Researcher: The target is an MmcQ/YjbR family DNA-binding protein from an unclassified Vibrio.

Target sequence: DALVFKGKGKMFAISAERGGREYVSVKVKPEDGEVLTSQFIDITPGYHLNKRHWVTVYFNGDAEDGLIQDLCERSYDLVVAKLPKAQRTLLGH

Starting nanobody: QVQLVESGGGLVQAGGSLRLSCAASGFTFRILPMAWYRQAPGKEREWVAAILVSTGSTRYADSVKGRFTISRDNAKNTVYLQMNSLKPEDTAVYYCNVVSLSSSRRLRFYWGQGTQVTVSA

This is the structural model for those sequences.
């Protein structure tokens, strides 16, 4: 069964197990999701979620823990705030 | 100083070949997957090919399978795209992309400036 993580009442991550593998699904910018799912075996479009805005990341795969942690943090930021921060990486914008 | 420098583009007739290079510098040893994207005038940027660091596996968009080959020199952090049997539809600016995790555990998406490939009929 899934664990749902919320920030300020909005879901930013879902953690569960499928086929013996633990995963976390997080919200992403669509353009970032396309890069991640294209370049990592163990990052896929969101499982049972909007596939443009969510990715599913399997643990113990080619996405190391630090990457997974950063994706969770980015998802929280996307969900809870349109923060007026200039620290975001300018990717293709 | 992080840099991605694409090279090898140019004008070629249909059926011809080109080899693109993307040299990555200024990255830590944690350079992860590298990939090629392309963008034709008036179209959205599309993924072309990727090489996965953890397995060395290669992946290709259906439109280029059998014609394009991605490879990497890990010692030089350089990725190559060998493009054979080129078609006018391959005309685009080609960009390389690197996903990297900094020492502060921040995910970064780096894009090069692009190299133009033009395939004439």
């Amino acid at each position: 069964d899934a664990l749902v993580f919320k920030g300020k009442g909005k879901m930013f991550a879902i953690s569960a197990e499928r086929g013996g593998r633990e995963y976390v699904s997080v919200k992403v910018k669509p353009e970032d999701g396309e890069v991640l799912t294209s370049q990592f075996i163990d990052i896929t479009p969101g499982y049972h979620l909007n596939k443009r805005h969510w990715v599913t990341v399997y643990f113990n795969g080619d996405a190391e823990d630090g990457l997974i942690q950063d994706l969770c943090e980015r998802s929280y930021d996307l969900v809870v705030a349109k923060l007026p921060k200039a620290q975001r990486t300018l990717l293709g914008h | 100083q992080v840099q991605l420098v694409e090279s090898g583009g140019g004008l070629v007739q249909a059926g011809g070949s080109l080899r693109l290079s993307c040299a990555a510098s200024g990255f830590t040893f944690r350079i992860l997957p590298m990939a090629w994207y392309r963008q034709a005038p008036g179209k959205e940027r599309e993924w072309v090919a990727a090489i996965l660091v953890s397995t060395g596996s290669t992946r290709y968009a259906d439109s280029v399978k059998g014609r394009f080959t991605i490879s990497r020199d890990n010692a030089k952090n350089t990725v190559y795209l060998q493009m054979n049997s080129l078609k006018p539809e391959d005309t685009a600016v080609y960009y390389c992309n690197v996903v990297s995790l900094s020492s502060s555990r921040r995910l970064r998406f780096y894009w090069g400036q692009g190299t133009q490939v033009t395939v004439s009929a």

Modeller: All structures and binding outcomes here are computed predictions, not measurements.

Researcher: Numbering each chain sequentially, what does p.Ala50Tyr in the binder's CDR2 do?

Modeller: It ranks far lower than the starting design, which remains our reference, the best so far. Ala50 rests against the target's Gln39, and with tyrosine no reliable complex emerges. A large aromatic ring probably cannot fit where the methyl group sits.

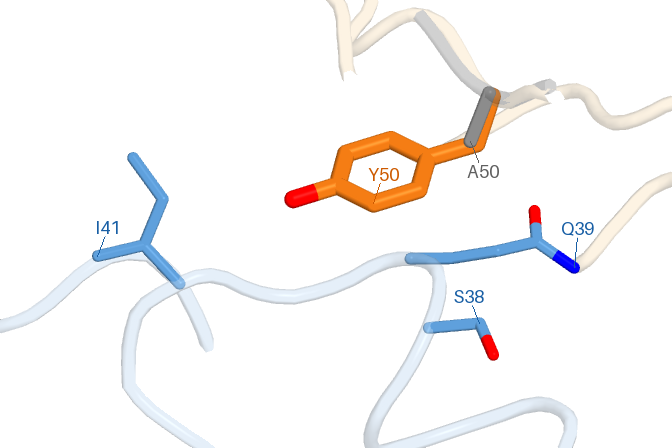
The p.Ala50Tyr variant is laid onto the earlier pose, with the old side chain gray, the new one orange and target Ser38, Gln39 and Ile41 blue. Here and below, any dashes link polar atoms that lie close in one sampled model; only those that persist from model to model count as bonds in the text.

Researcher: And p.Ser54Ile, also in CDR2?

Modeller: Predicted affinity decreases. Ser54 lies against the target's Asp62, while the variant cannot be placed with confidence. A branched hydrocarbon may be a poor neighbour for that carboxylate.

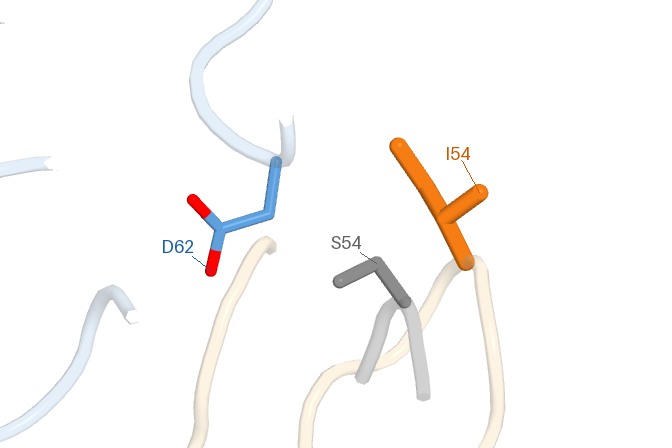
The substitution p.Ser54Ile is shown beside target Asp62.

Researcher: What happens with p.Asn97Gly in CDR3?

Modeller: It ranks lower. Asn97 hydrogen-bonds to the target's Gln39, and glycine has no side chain to do so. That loss may be why the binding arrangement becomes uncertain.

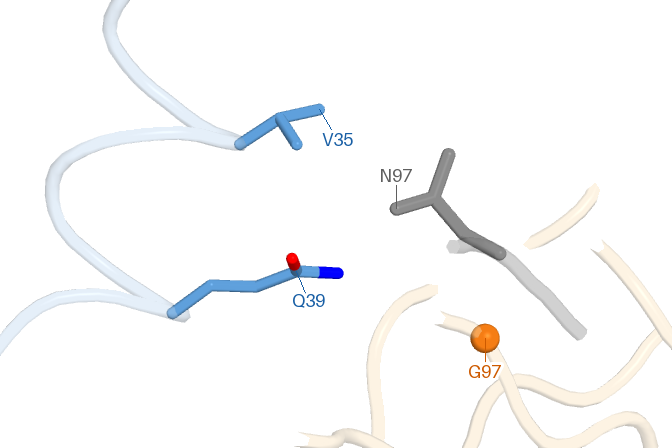
Target Val35 and Gln39 are drawn with p.Asn97Gly.

Researcher: How does p.Pro33Asn in CDR1 fare?

Modeller: It ranks higher and becomes the reference. Like proline, asparagine sits against the target's Gln39 and Phe40, where a helix gives way to a loop, but it adds a hydrogen bond to the Gln39 backbone. Binder Tyr37 also gains hydrogen bonds to target Ser38 and Gln39, and binder Arg59 meets target Ile41, though binder Leu101 leaves target Leu67. The benefit could come from the new bonds or from relieving proline's backbone constraint.

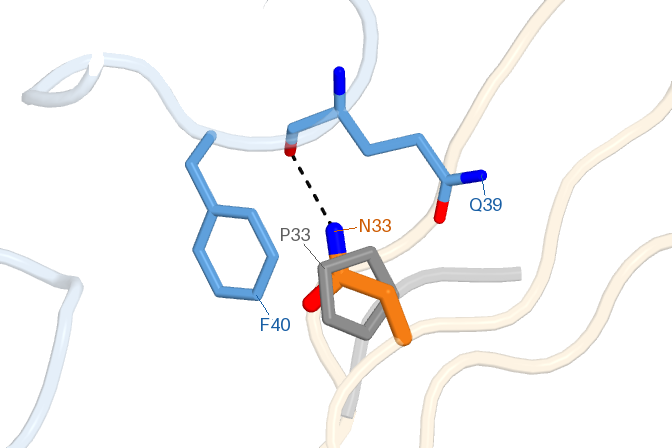
The site of p.Pro33Asn appears with target Gln39 and Phe40.

Researcher: What about p.Asn97Tyr in CDR3?

Modeller: Predicted affinity decreases sharply. The amide that bonds to target Gln39 is gone, and no dependable pose is found. Since both glycine and tyrosine lose ground, this position seems to need a compact polar group.

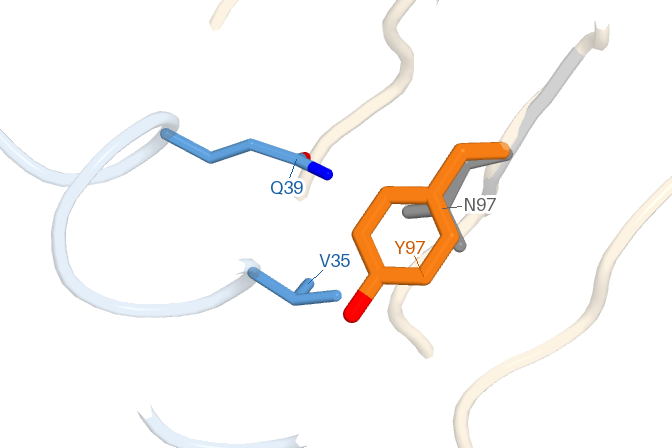
The p.Asn97Tyr variant is laid onto the earlier pose, beside target Val35 and Gln39.

Researcher: What comes of p.Ser102Asp, further along CDR3?

Modeller: The ranking is about the same, so the reference keeps serine. Neither residue holds a lasting contact with the target, which may explain why the charge is tolerated. Elsewhere, binder Leu32 reaches target Leu67, while binder Leu101 parts from target Glu64.

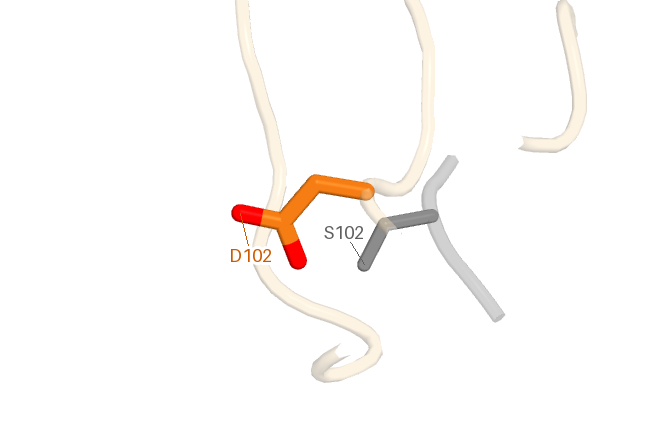
The substitution p.Ser102Asp is shown with no target residue near enough to draw.

Researcher: And p.Ser54Arg in CDR2?

Modeller: Predicted affinity is essentially unchanged, and serine stays. In this reference Ser54 has no stable partner, and arginine only grazes the target's Gly61 and Asp62. Binder Trp111 loses its contact with target Val35. This looks like an edge position that accepts polar side chains more readily than isoleucine, although that substitution has a different reference.

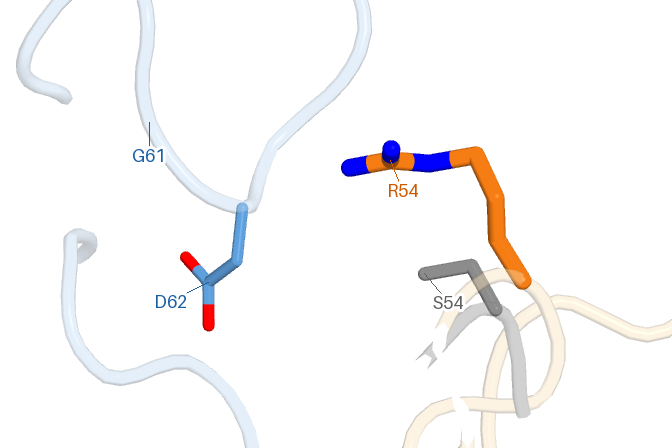
Target Gly61 and Asp62 appear alongside p.Ser54Arg.

Researcher: The next step is p.Leu107Trp in CDR3. How does it rank?

Modeller: Higher, so the reference now carries both Asn33 and Trp107. Leucine contacts the target's Leu67 and Leu71, with backbone hydrogen bonds to target Asp70 and Arg74. Tryptophan keeps these, lies against Asp70 and Arg74 too, and extends to Asp32 and Leu36 on another target helix. Its broad ring plausibly fills the space between the helices more fully. Among the surrounding shifts, binder Phe109 trades target Leu36 for Glu31, and binder Leu32 picks up target Leu67.

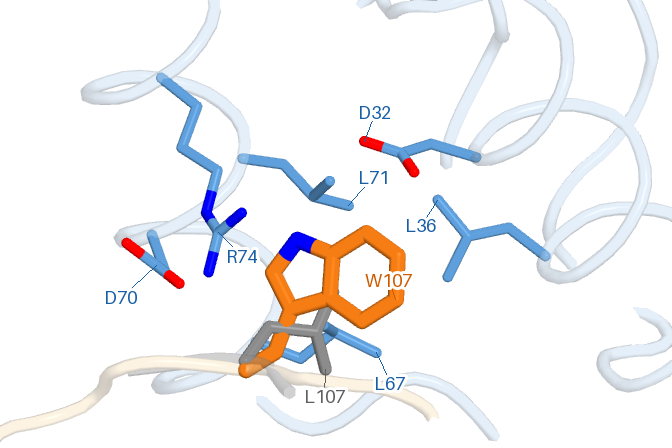
The substitution p.Leu107Trp is drawn among target Asp32, Leu36, Leu67, Asp70, Leu71 and Arg74.

Researcher: What does p.Arg105Gly do in the same loop?

Modeller: It ranks about level and is not kept. Arg105 touches the target's Gly66, hydrogen-bonds to Gln69 and forms a salt bridge with Glu73, whereas glycine merely brushes target Gly66 and Asp70. Those polar interactions apparently add little overall, perhaps because water competes for them.

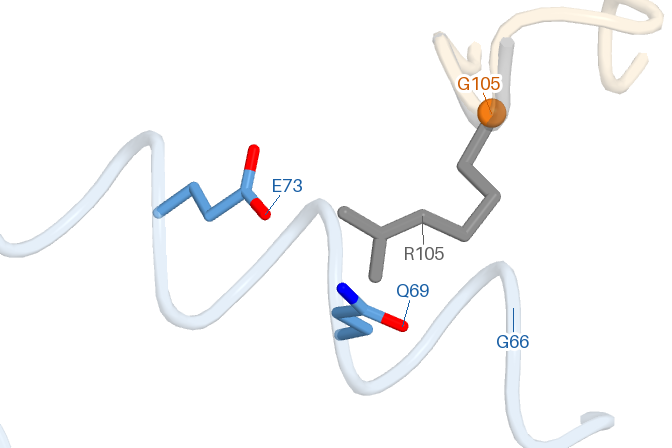
The site of p.Arg105Gly is shown with target Gly66, Gln69 and Glu73.

Researcher: And p.Val99His, also in CDR3?

Modeller: It ranks much lower. Val99 makes a hydrophobic contact with the target's Phe40, and histidine leaves the binder without a convincing placement. Its larger, more polar ring probably suits that spot poorly.

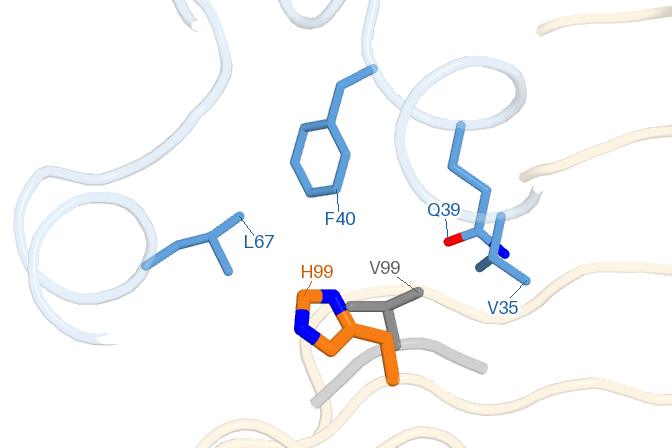
Target Val35, Gln39, Phe40 and Leu67 are drawn around p.Val99His.

Researcher: How about p.Arg59Tyr in CDR2?

Modeller: Predicted affinity holds roughly steady, and the reference retains arginine. Arg59 hydrogen-bonds to the backbone of target Ser38 and Gln39 and leans on Ile41. Tyrosine preserves only the Ile41 contact, while binder Leu32 gains one with target Phe40. The bonds may be dispensable, or offset by that packing.

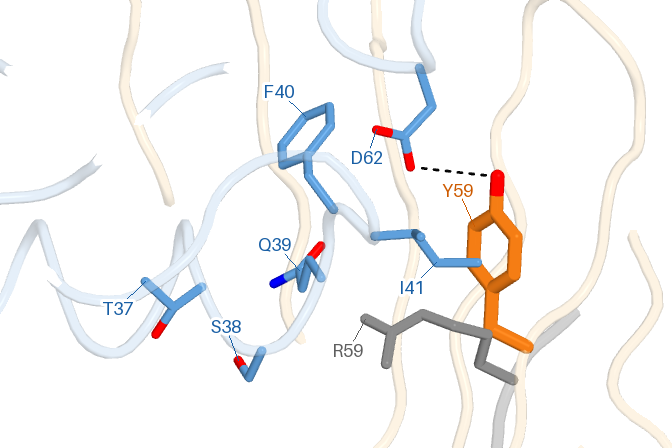
The substitution p.Arg59Tyr appears with target Thr37, Ser38, Gln39, Phe40, Ile41 and Asp62.

Researcher: What follows from p.Trp107Asn in CDR3?

Modeller: A large decrease in predicted affinity. Asparagine only skims target Arg74, losing both tryptophan's packing across the helices and its backbone hydrogen bonds. Binder Arg106 gains a backbone bond to Arg74, but binder Arg108 brings a like charge close to that same residue. Binder Asn33 also loses its bond to target Gln39, suggesting that the disturbance spreads beyond CDR3.

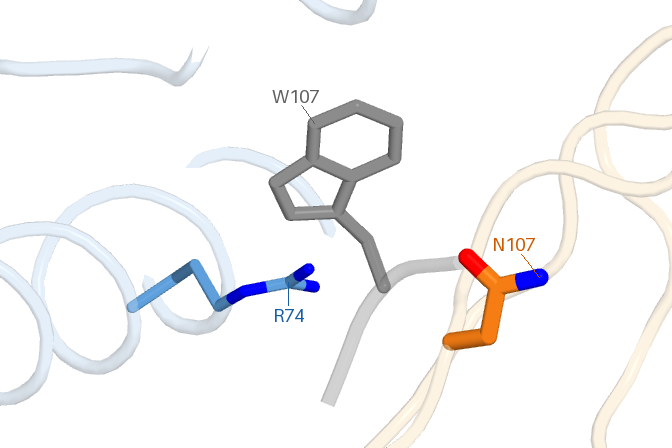
For p.Trp107Asn, the old binder is laid onto the new pose beside target Arg74.

Researcher: And p.Asn33Pro, restoring the original CDR1 residue?

Modeller: That ranks far lower. Asn33 bonds to the backbone of target Gln39 and contacts Phe40, but with proline the pose is unreliable even with Trp107 present. Proline's rigidity or its inability to donate a hydrogen bond could be responsible.

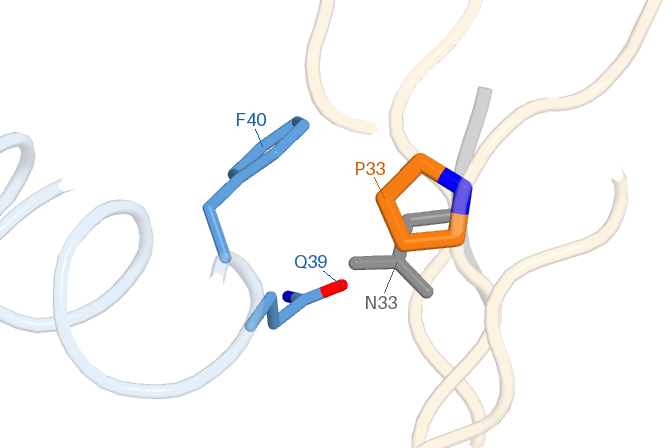
Target Gln39 and Phe40 are shown with p.Asn33Pro.

Researcher: What is the result of p.Val99Pro in CDR3?

Modeller: Predicted affinity decreases greatly. Proline still meets target Phe40, so that contact does not explain it. Despite some gains elsewhere, including a salt bridge from binder Arg106 to target Asp77, hydrogen bonds disappear from binder Tyr37 to target Ser38 and from binder Arg59 to the target's Gln39 backbone. Proline may distort the base of CDR3 and shift how the binder sits.

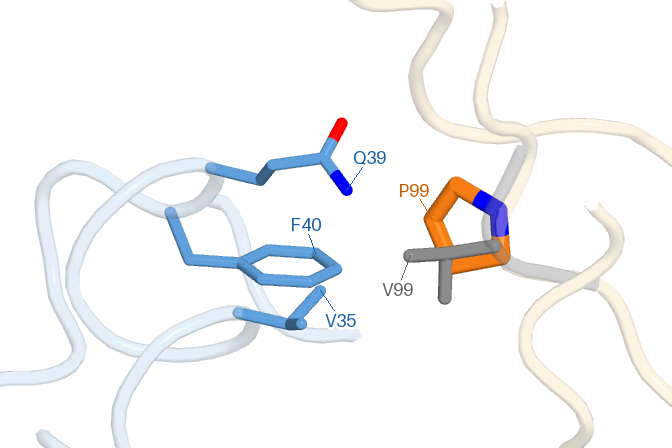
The site of p.Val99Pro is drawn with target Val35, Gln39 and Phe40.

Researcher: How does p.Asn33Val in CDR1 compare?

Modeller: It ranks about the same, and Asn33 stays. Valine nestles against target Gln39 and Phe40 without asparagine's hydrogen bond, and binder Leu32 also reaches Phe40. That bond therefore seems optional, and the earlier gain here may owe more to removing proline.

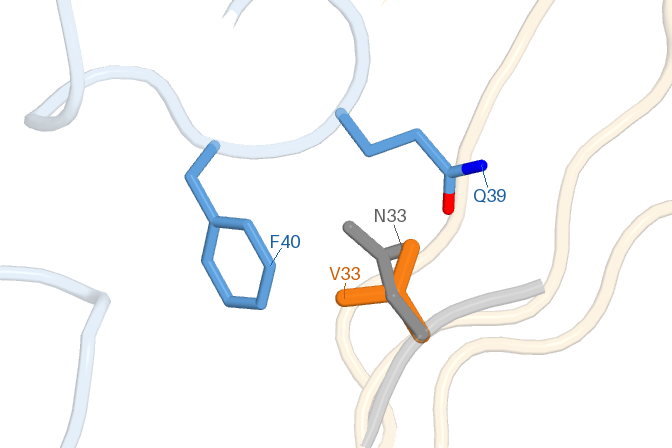
The substitution p.Asn33Val is shown next to target Gln39 and Phe40.

Researcher: And nearby p.Ala35Gly?

Modeller: It ranks lower. Alanine's methyl group presses against target Gln39, which glycine hardly reaches. Binder Ala50 gains contact with Gln39, but binder Tyr37 and Trp111 lose hydrogen bonds to target Ser38 and Glu31, respectively. Removing the methyl probably loosens a close fit.

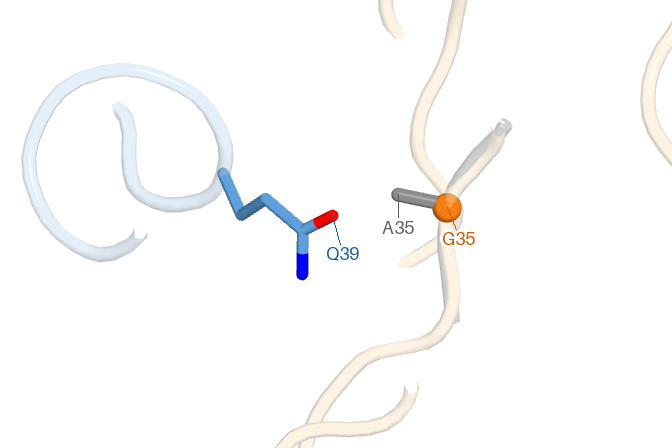
Target Gln39 is drawn beside p.Ala35Gly.

Researcher: What about p.Leu52Ser in CDR2?

Modeller: Predicted affinity barely moves, so leucine remains. Leu52 touches target Asp62, while serine finds no consistent partner, and binder Leu32 slips off target Leu67. A hydrocarbon against a charged loop residue presumably contributes little.

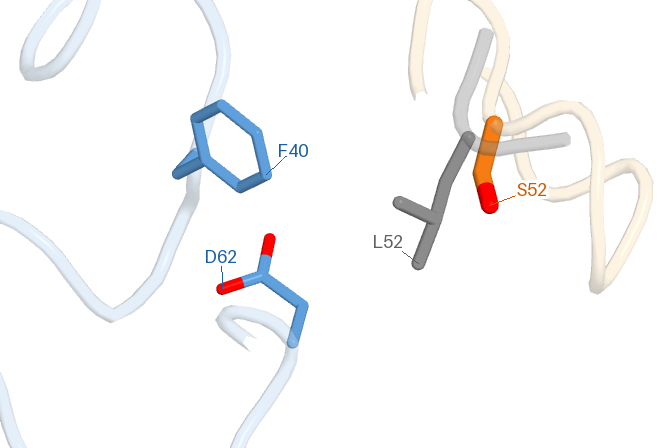
The site of p.Leu52Ser appears with target Phe40 and Asp62.

Researcher: How does p.Trp107Ser in CDR3 turn out?

Modeller: It ranks lower. Serine keeps the backbone hydrogen bonds to target Asp70 and Arg74 and adds side-chain bonds to them, but the ring's packing across the helices is lost. Polar bonds seem unable to replace it, though they may explain why serine costs less than asparagine.

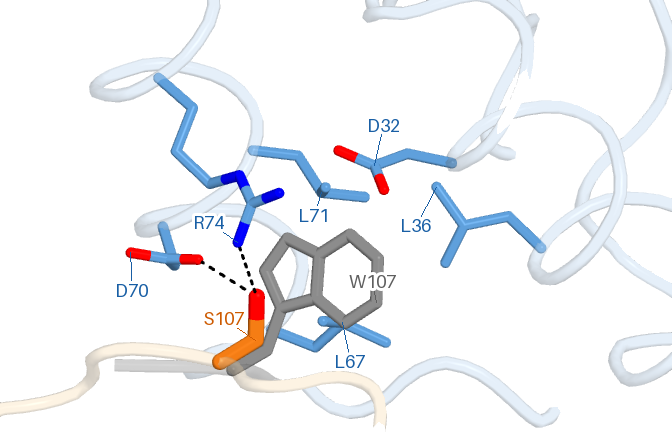
The substitution p.Trp107Ser is shown among target Asp32, Leu36, Leu67, Asp70, Leu71 and Arg74.

Researcher: Which design is best overall?

Modeller: The one carrying p.Pro33Asn/p.Leu107Trp. It ranks far higher than the start, and its interface is predicted with confidence.

Final sequence: QVQLVESGGGLVQAGGSLRLSCAASGFTFRILNMAWYRQAPGKEREWVAAILVSTGSTRYADSVKGRFTISRDNAKNTVYLQMNSLKPEDTAVYYCNVVSLSSSRRWRFYWGQGTQVTVSA

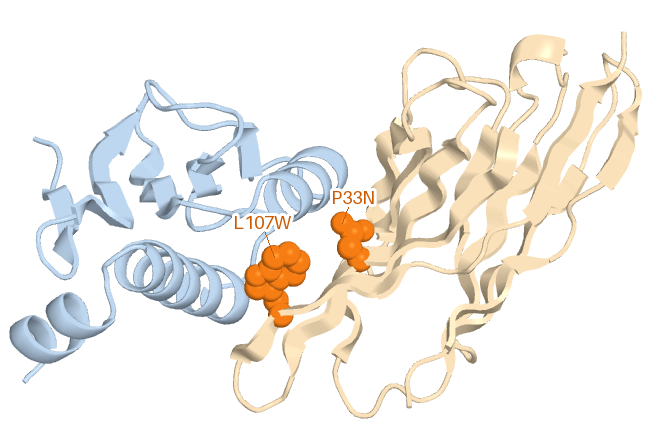
The whole final complex has the target in pale blue and the binder in pale orange, with the side chains from p.Pro33Asn/p.Leu107Trp as orange spheres.

Researcher: What does this target want from a binder?

Modeller: The predictions favor a close fit in two regions. One lies between the target's helices, around Leu36, Leu67 and Leu71. Here binder position 107 does best with a large aromatic side chain, along with backbone hydrogen bonds to target Asp70 and Arg74. Small polar replacements rank lower.

The other centres on the target's Gln39 and Phe40. The favored binder residues there are alanine at 35 and 50, a compact hydrogen-bonding asparagine at 97, a small hydrophobic valine at 99, and asparagine or valine at 33. The predictions argue against bulky rings at 50, 97 or 99, glycine at 35 or 97, and proline at 33 or 99.

Binder positions 52, 59, 102 and 105 tolerate the substitutions tried, and 54 accepts arginine, though isoleucine ranks lower. Predicted affinity appears to depend more on fitting the two main regions than on charged contacts around them.